# Editing a minibinder against an HK97 gp10 family phage protein

The target is an HK97 gp10 family phage protein from Pseudoramibacter alactolyticus.

Target sequence: MSGSIIKSAEFKTAINDMLKEYGDKCEDAMAEVAPGVANATRNKVKAGAQSVVGPHATGKYVAGWQAKIDKKNGGAGFKVHNARVPGLPHLIENGHALRNGGRTRPRKHIEPVNEWAQEEFVERLKRKLS

Starting binder: MSLFERLKRQFIKYVPEEEAKEALILLIILYAMGKYKPEARELAKKVAEQISEDIEKYEGDEEKIAEAIVNAIRESKENIFKLMRQ

Modelled complex:
């Protein structure tokens, strides 16, 4: 029974062989791609942050955005976070309750960039592994 | 022809090509992270177990197997990305 990878133990073997062929190369590719995507993600979040805080802000929120690469993860991961005002991103993004019973408006500027970054990482990785 | 292309061609008989490509790349990413991160290794085991169950359950039905495999991997996409950020 040959020809169909999908329908038997042949699938498990083919997947394992693909993972062995590409797994170690993927680590190097991810380490190569991650810094560029992390930096671009940070810059996009900073631009969105500037837009939502307006021209009269002290600049602390915008300046606080940083990217961090997790070297222990084989270069596969990064995070973008606000090191200066770590509690504020959630409040701005999602809105928060006011003492008078109302709420501030949600101002999305992080979630769209996270969505972009996830897709961009996969796209750059596809080019490196192709 | 690479093994990645051979596998992709089997899936695109039954699922959209971009979904198949994405699923295979996500699986490669998850496997690579699993070499260093226990949480990624556990997620990879759960995905592999689900795939094995679906292959046995739908044996003989190539379309259902292909759809189940692609869906199992894609349903883990957000968790894979969360692990990348940790």
């Amino acid at each position: 029974m040959s020809g169909s990878i999908i329908k038997s133990a042949e699938f498990k073997t083919a997947i394992n062989d693909m993972l062995k062929e590409y797994g170690d190369k993927c680590e190097d590719a991810m380490a190569e791609v991650a810094p560029g995507v992390a930096n671009a993600t940070r810059n996009k979040v900073k631009a969105g942050a500037q837009s939502v805080v307006g021209p009269h802000a002290t600049g602390k929120y915008v300046a606080g955005w940083q990217a961090k690469i997790d070297k222990k993860n084989g270069g596969a991961g990064f995070k973008v976070h606000n090191a200066r005002v770590p509690g504020l991103p959630h409040l701005i993004e999602n809105g928060h309750a006011l003492r008078n019973g109302g709420r501030t408006r949600p101002r999305k500027h992080i979630e769209p960039v996270n969505e972009w970054a996830q897709e961009e990482f996969v796209e750059r990785l596809k080019r490196k592994l192709s | 022809m690479s093994l990645f292309e051979r596998l992709k061609r089997q899936f695109i008989k039954y699922v959209p090509e971009e979904e198949a490509k994405e699923a295979l790349i996500l699986l490669i990413i998850l496997y690579a992270m699993g070499k260093y991160k226990p949480e990624a290794r556990e997620l990879a085991k759960k995905v592999a177990e689900q795939i094995s169950e679906d292959i046995e359950k739908y044996e003989g039905d190539e379309e259902k197997i292909a759809e189940a495999i692609v869906n199992a991997i894609r349903e883990s996409k957000e968790n894979i990305f969360k692990l990348m950020r940790q």

All structures and outcomes here are computed predictions about the interface, not measurements.

## M84→F

Binder M84 touches target F121 and makes a backbone hydrogen bond with target F78. What does an aromatic ring do here?

Prediction: The mutant ties with the starting design, which remains the parent. The ring contacts target Q118, F121 and V122, but the hydrogen bond disappears, perhaps offsetting the extra packing.

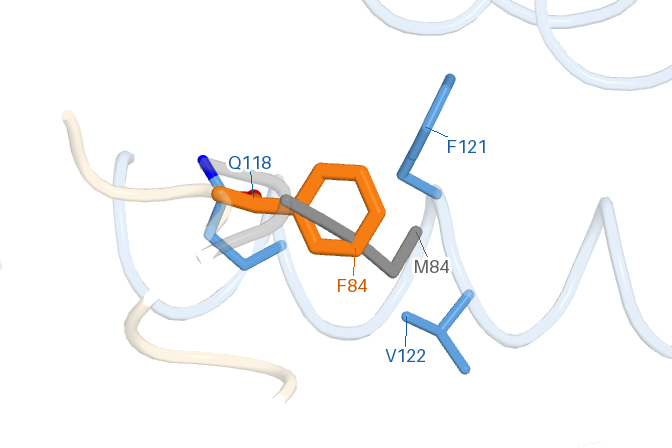
M84→F near target Q118, F121 and V122, with the old binder overlaid on the new pose (old side chain gray, new orange, target residues blue). Here and below, any dashes link polar atoms that lie close in one sampled model; only those that persist from model to model count as bonds in the text.

## M84→L

Can branched leucine replace methionine against target F121?

Prediction: Binding is expected to stay about the same, and the parent stands. Leucine keeps that contact without the backbone bond, suggesting that several hydrophobic shapes fit.

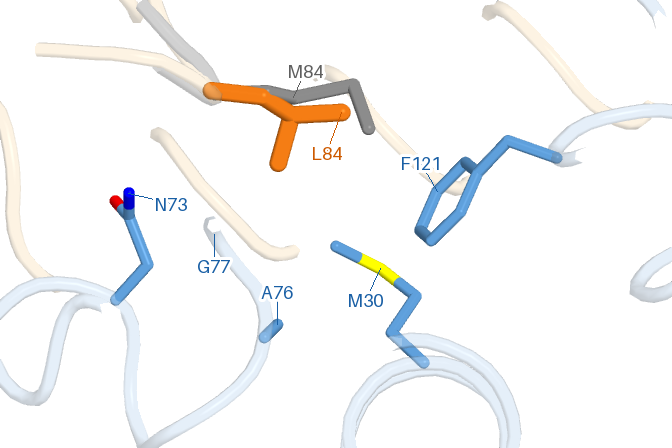
M84→L with target M30, N73, A76, G77 and F121.

## L3→Y + F11→W

In the binder's first helix, L3 rests on target D17 and M18, and F11 meets the target's own F11. What happens with larger side chains?

Prediction: The mutant comes out level and is not kept. Tyrosine adds hydrogen bonds to target D17 and E21, while tryptophan only grazes target F11. Gains and losses may cancel.

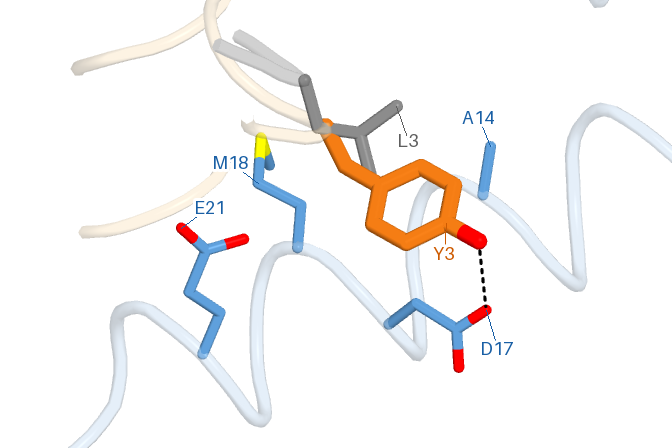
L3→Y with target A14, D17, M18 and E21.

## K37→F + F81→L

Binder loop residue K37 touches target N73, and F81 in the fourth helix lies against target Q118 and V122. How do phenylalanine and leucine compare?

Prediction: Little changes, so the parent stays. Both replacements keep those contacts, and leucine probably supplies enough hydrophobic surface.

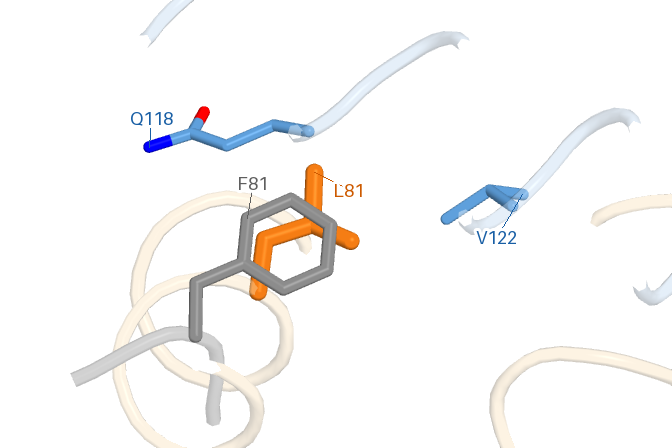
F81→L with target Q118 and V122.

## I69→E + F81→N

Binder I69 sits against target F11, and binder F81 against target Q118 and V122. What if both turn polar?

Prediction: The mutant falls far behind and is dropped. No reliable binding arrangement emerges. Burying polar groups against hydrophobic surfaces is probably costly, though neither edit is isolated.

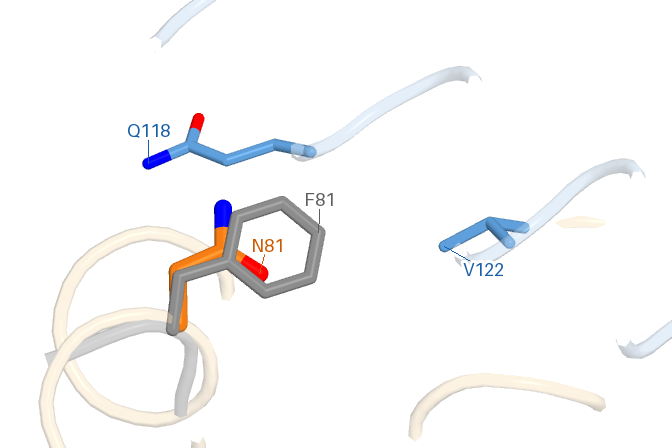
F81→N overlaid on the parent's pose, with target Q118 and V122.

## I69→L + Q86→N

Binder I69 contacts target F11, while terminal Q86 just brushes target D70. Do two conservative edits matter?

Prediction: The result is about even, leaving the parent in place. Contacts are unchanged, consistent with leucine preserving the hydrophobic character of position 69.

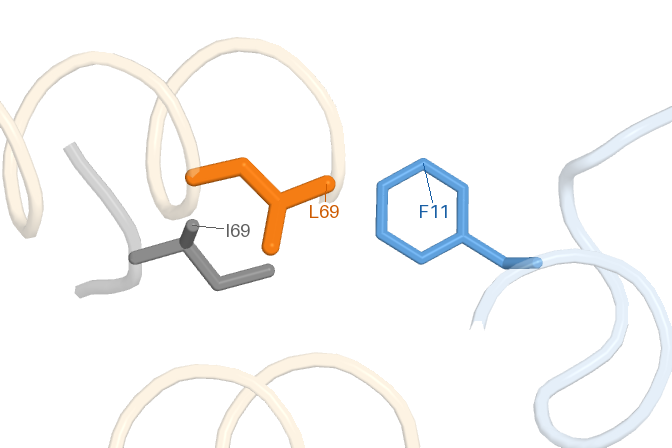
I69→L with target F11.

## L7→R + M33→A

Binder L7 nestles among target I5, A14, I15 and M18, and binder M33 touches target A76. What follows from adding a charge and shortening a side chain?

Prediction: The pair is predicted to weaken binding and is discarded. The binder cannot be placed with confidence. Arginine in a hydrophobic patch is a plausible cause, but trimming methionine may contribute.

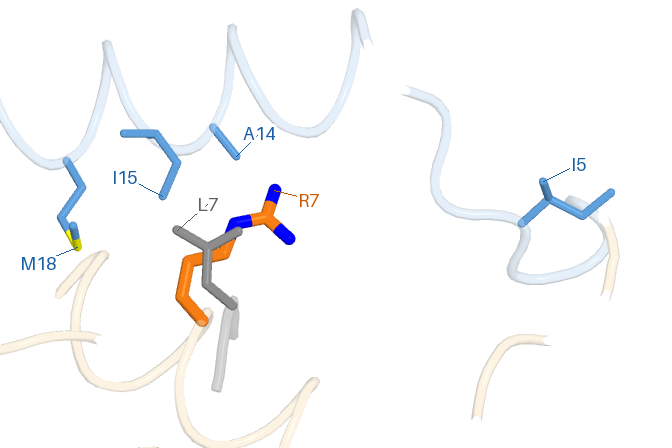
L7→R with target I5, A14, I15 and M18.

## L3→S + E62→P

Binder L3 contacts target D17 and M18. Binder E62, early in the fourth helix, hydrogen-bonds to target S4 and touches target K7. How do serine and proline fare?

Prediction: This mutant comes out ahead and becomes the parent. Serine touches target M18 and bonds to target E21 through both backbone and side chain, while proline meets target I6. Both residues suit helix starts, which may help, but their contributions cannot be separated.

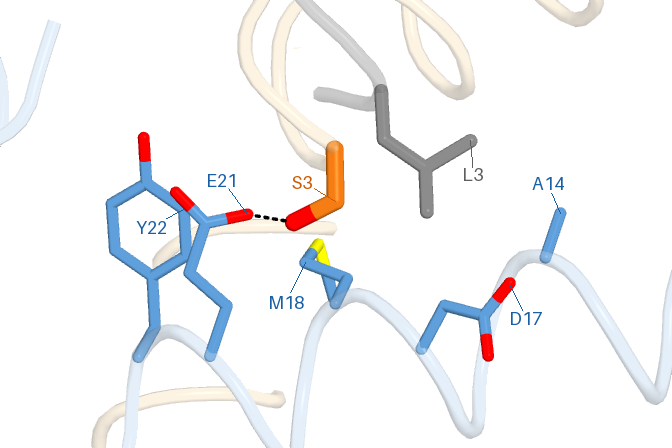
L3→S with target A14, D17, M18, E21 and Y22.

## Y31→F

Binder Y31, in the second helix, lies on target L19 and G23. Does its hydroxyl matter?

Prediction: Removing it makes little difference, and the parent is retained. The ring still meets target L19, suggesting that the lost contact with target G23 is dispensable.

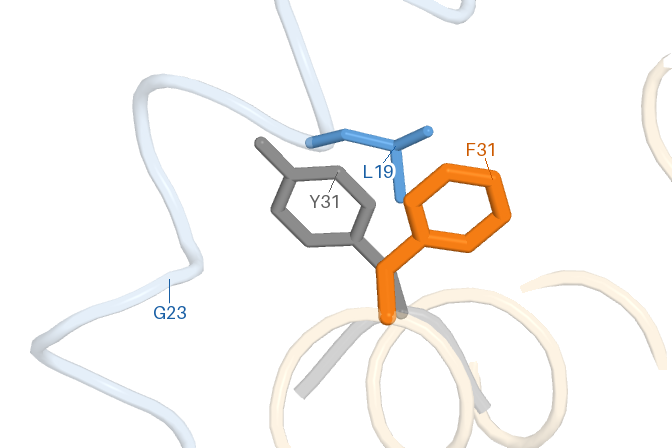
Y31→F with target L19 and G23.

## S52→E

Binder S52, in the third helix, scarcely reaches target K12. What does a longer, acidic side chain do?

Prediction: Modelled binding holds steady, and serine stays. Glutamate forms a salt bridge with target K12, but the cost of shedding water and fixing flexible side chains may cancel the benefit.

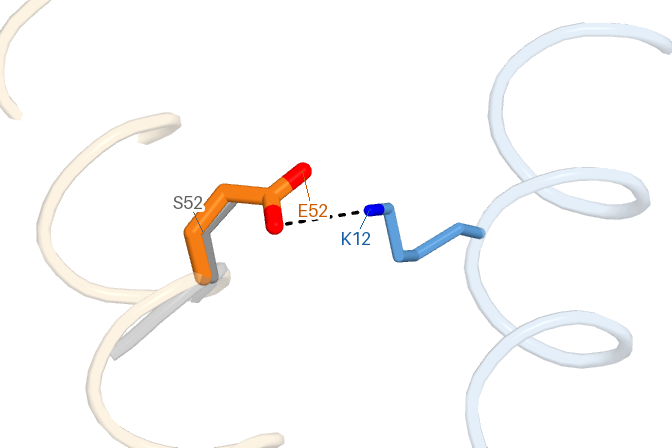
S52→E with target K12.

## L27→Y + I28→D

In the binder's second helix, L27 skims target I15, M18 and L19, while I28 presses against target M18, Y22 and C26. How does this surface receive tyrosine and aspartate?

Prediction: These edits are predicted to weaken binding greatly and are rejected. The complex has no dependable arrangement. Burying aspartate is a likely problem, and tyrosine might add crowding.

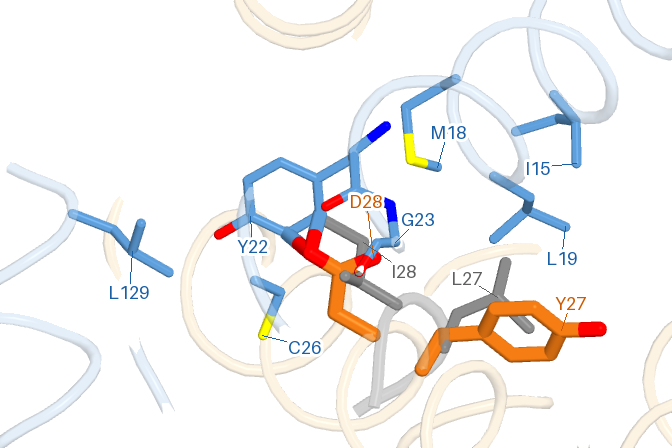
L27→Y + I28→D with target residues including M18, L19, Y22 and C26.

## I28→K

What if binder I28 alone changes, bringing a positive charge to target M18, Y22 and C26?

Prediction: Lysine leaves the mutant far behind, so isoleucine stays. Again, no trustworthy pose appears. This single edit suggests that the site needs a hydrophobic partner.

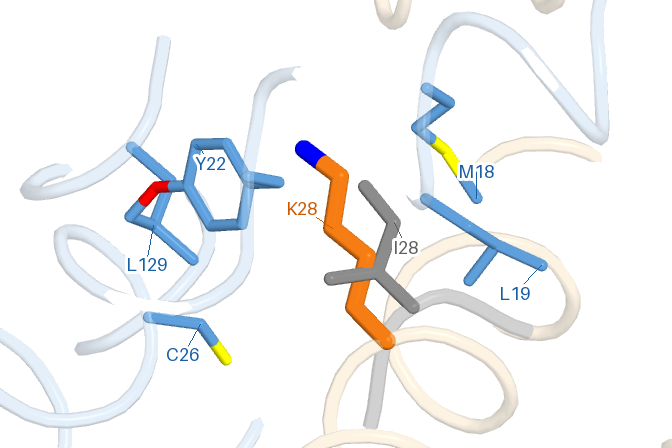
I28→K with target M18, L19, Y22, C26 and L129.

## A40→G

Binder A40, in the third helix, has no stable target contact. Does losing its methyl group register?

Prediction: The mutant is roughly level with the parent, which stays. Glycine makes no stable contact either, and any added flexibility seems tolerated.

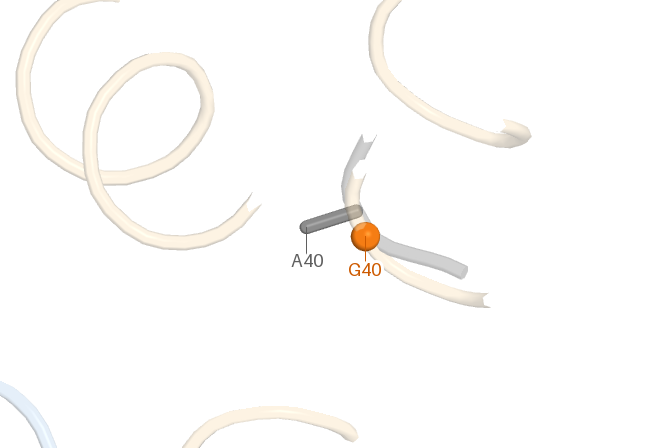
A40→G, with no target residue close enough to draw.

## A32→V + F81→D

Binder A32 touches target C26, and binder F81 covers target Q118, E119 and V122. What comes of more bulk at one and an acid at the other?

Prediction: The mutant comes out behind and is set aside. Valine additionally reaches target G23 and E27, but aspartate barely meets target Q118. Lost packing at 81 may be responsible, although valine could also crowd its site.

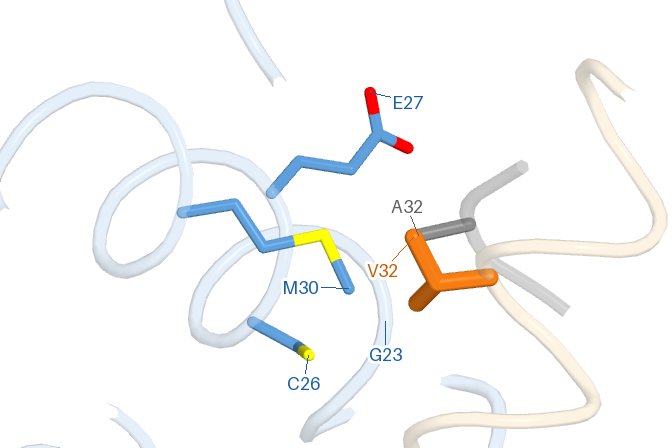
A32→V with target G23, C26, E27 and M30.

## A66→G

Binder A66, in the fourth helix, only grazes target F11. What does glycine do here?

Prediction: The edit is predicted to strengthen binding and joins the parent. Glycine has no stable target contact, but the pose shifts: binder L7 meets target F11, binder L27 meets target I15, and binder E22 replaces E18 in a salt bridge with target K126. The benefit is probably indirect.

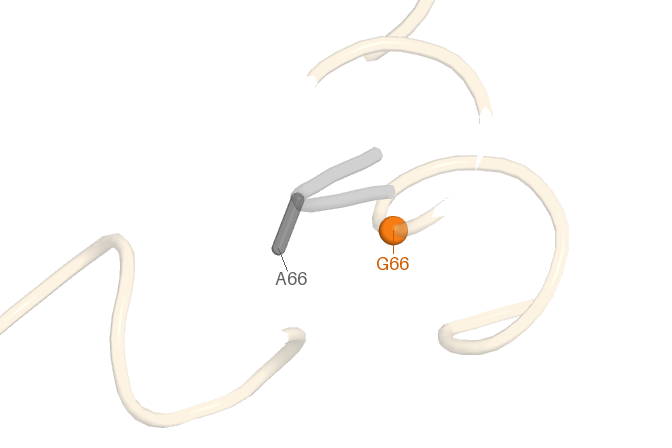
A66→G, with the old binder overlaid on the new pose and no target residue near enough to draw.

## F11→L + K21→E

Binder F11 rests on target F11, while binder K21, in the second helix, now lacks a stable contact. How do a smaller hydrophobe and a charge reversal fare?

Prediction: The pair comes out ahead, giving a new parent. Leucine only brushes target F11, and glutamate takes over the salt bridge to target K126 from binder E22. The pose shifts, bringing binder I25 onto target V122 and binder I29 onto target M30. Charge matching and repacking may both help, but neither edit is tested alone.

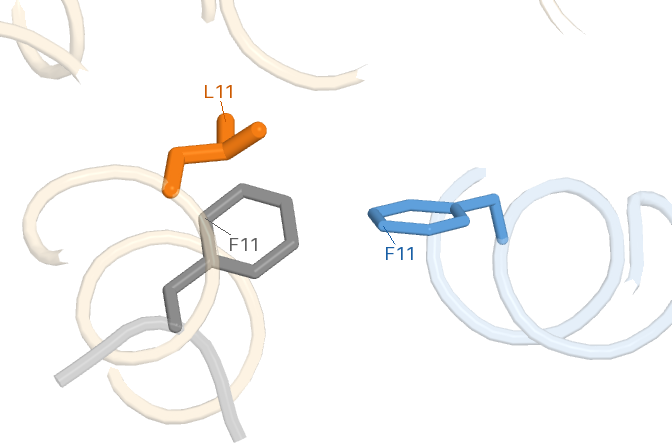
Binder F11→L with target F11.

## F81→M + M84→Y

Binder F81 contacts target Q118, F121 and V122, and binder M84 also touches target F121. What if the aromatic ring moves from 81 to 84?

Prediction: The mutant falls behind and is not kept. Tyrosine adds contacts with target M30, G77 and F78 and bonds to the backbone of target A76. However, position 81 loses target F121, binder I29 loses target M30, and binder Y36 loses its hydrogen bond to target E27. The new contacts may displace more useful ones.

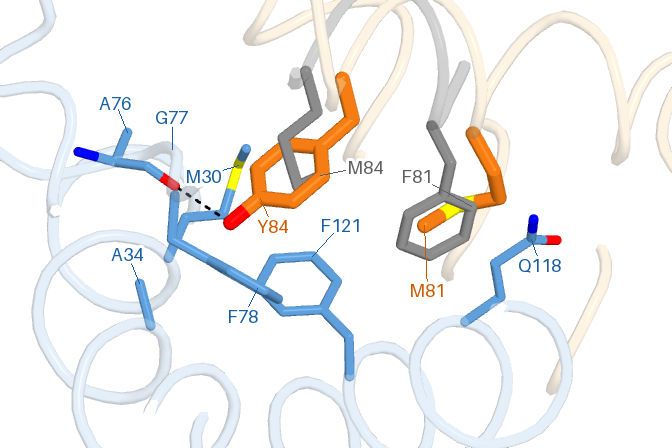
F81→M + M84→Y with target residues including M30, A76, F78, Q118 and F121.

## L3→S + F11→L + K21→E + E62→P + A66→G

The best design carries these edits and comes out far ahead of the start in the prediction, with a confidently modelled interface.

Final binder: MSSFERLKRQLIKYVPEEEAEEALILLIILYAMGKYKPEARELAKKVAEQISEDIEKYEGDPEKIGEAIVNAIRESKENIFKLMRQ

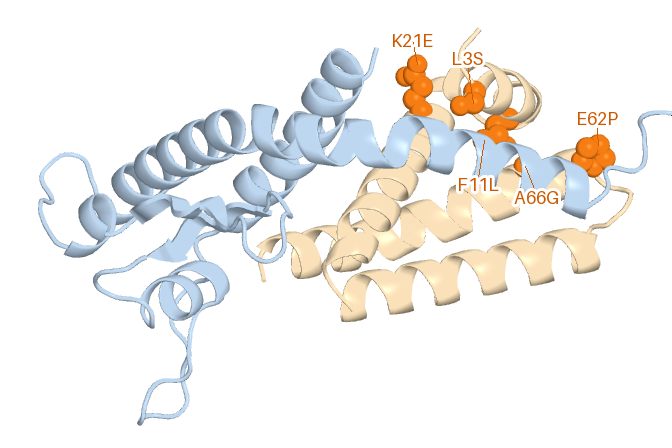
The final complex, with the target pale blue, the binder pale orange and side chains that differ from the start as orange spheres.

The predictions favor a hydrophobic center. Binder F4, L7, L24 and I28 gather around target M18, and binder I65 and I69 cover target F11. Binder I25, I29, F81 and M84 engage the face bearing target F121 and V122. Leucine appears acceptable at 69, 81 and 84, as does phenylalanine at 31 and 84.

Around this center, the favored design has matching polar partners: binder S3 for target E21, binder E21 for target K126, and binder K35 for target D24 and E27. Glycine is favored over alanine at 66, while proline at 62 and leucine at 11 are supported only in pairs.

The predictions argue against charge at binder position 28 and, less certainly because the edits are paired, against charged or polar side chains at 7, 69 and 81. They also discourage adding contacts at the expense of existing hydrophobic packing.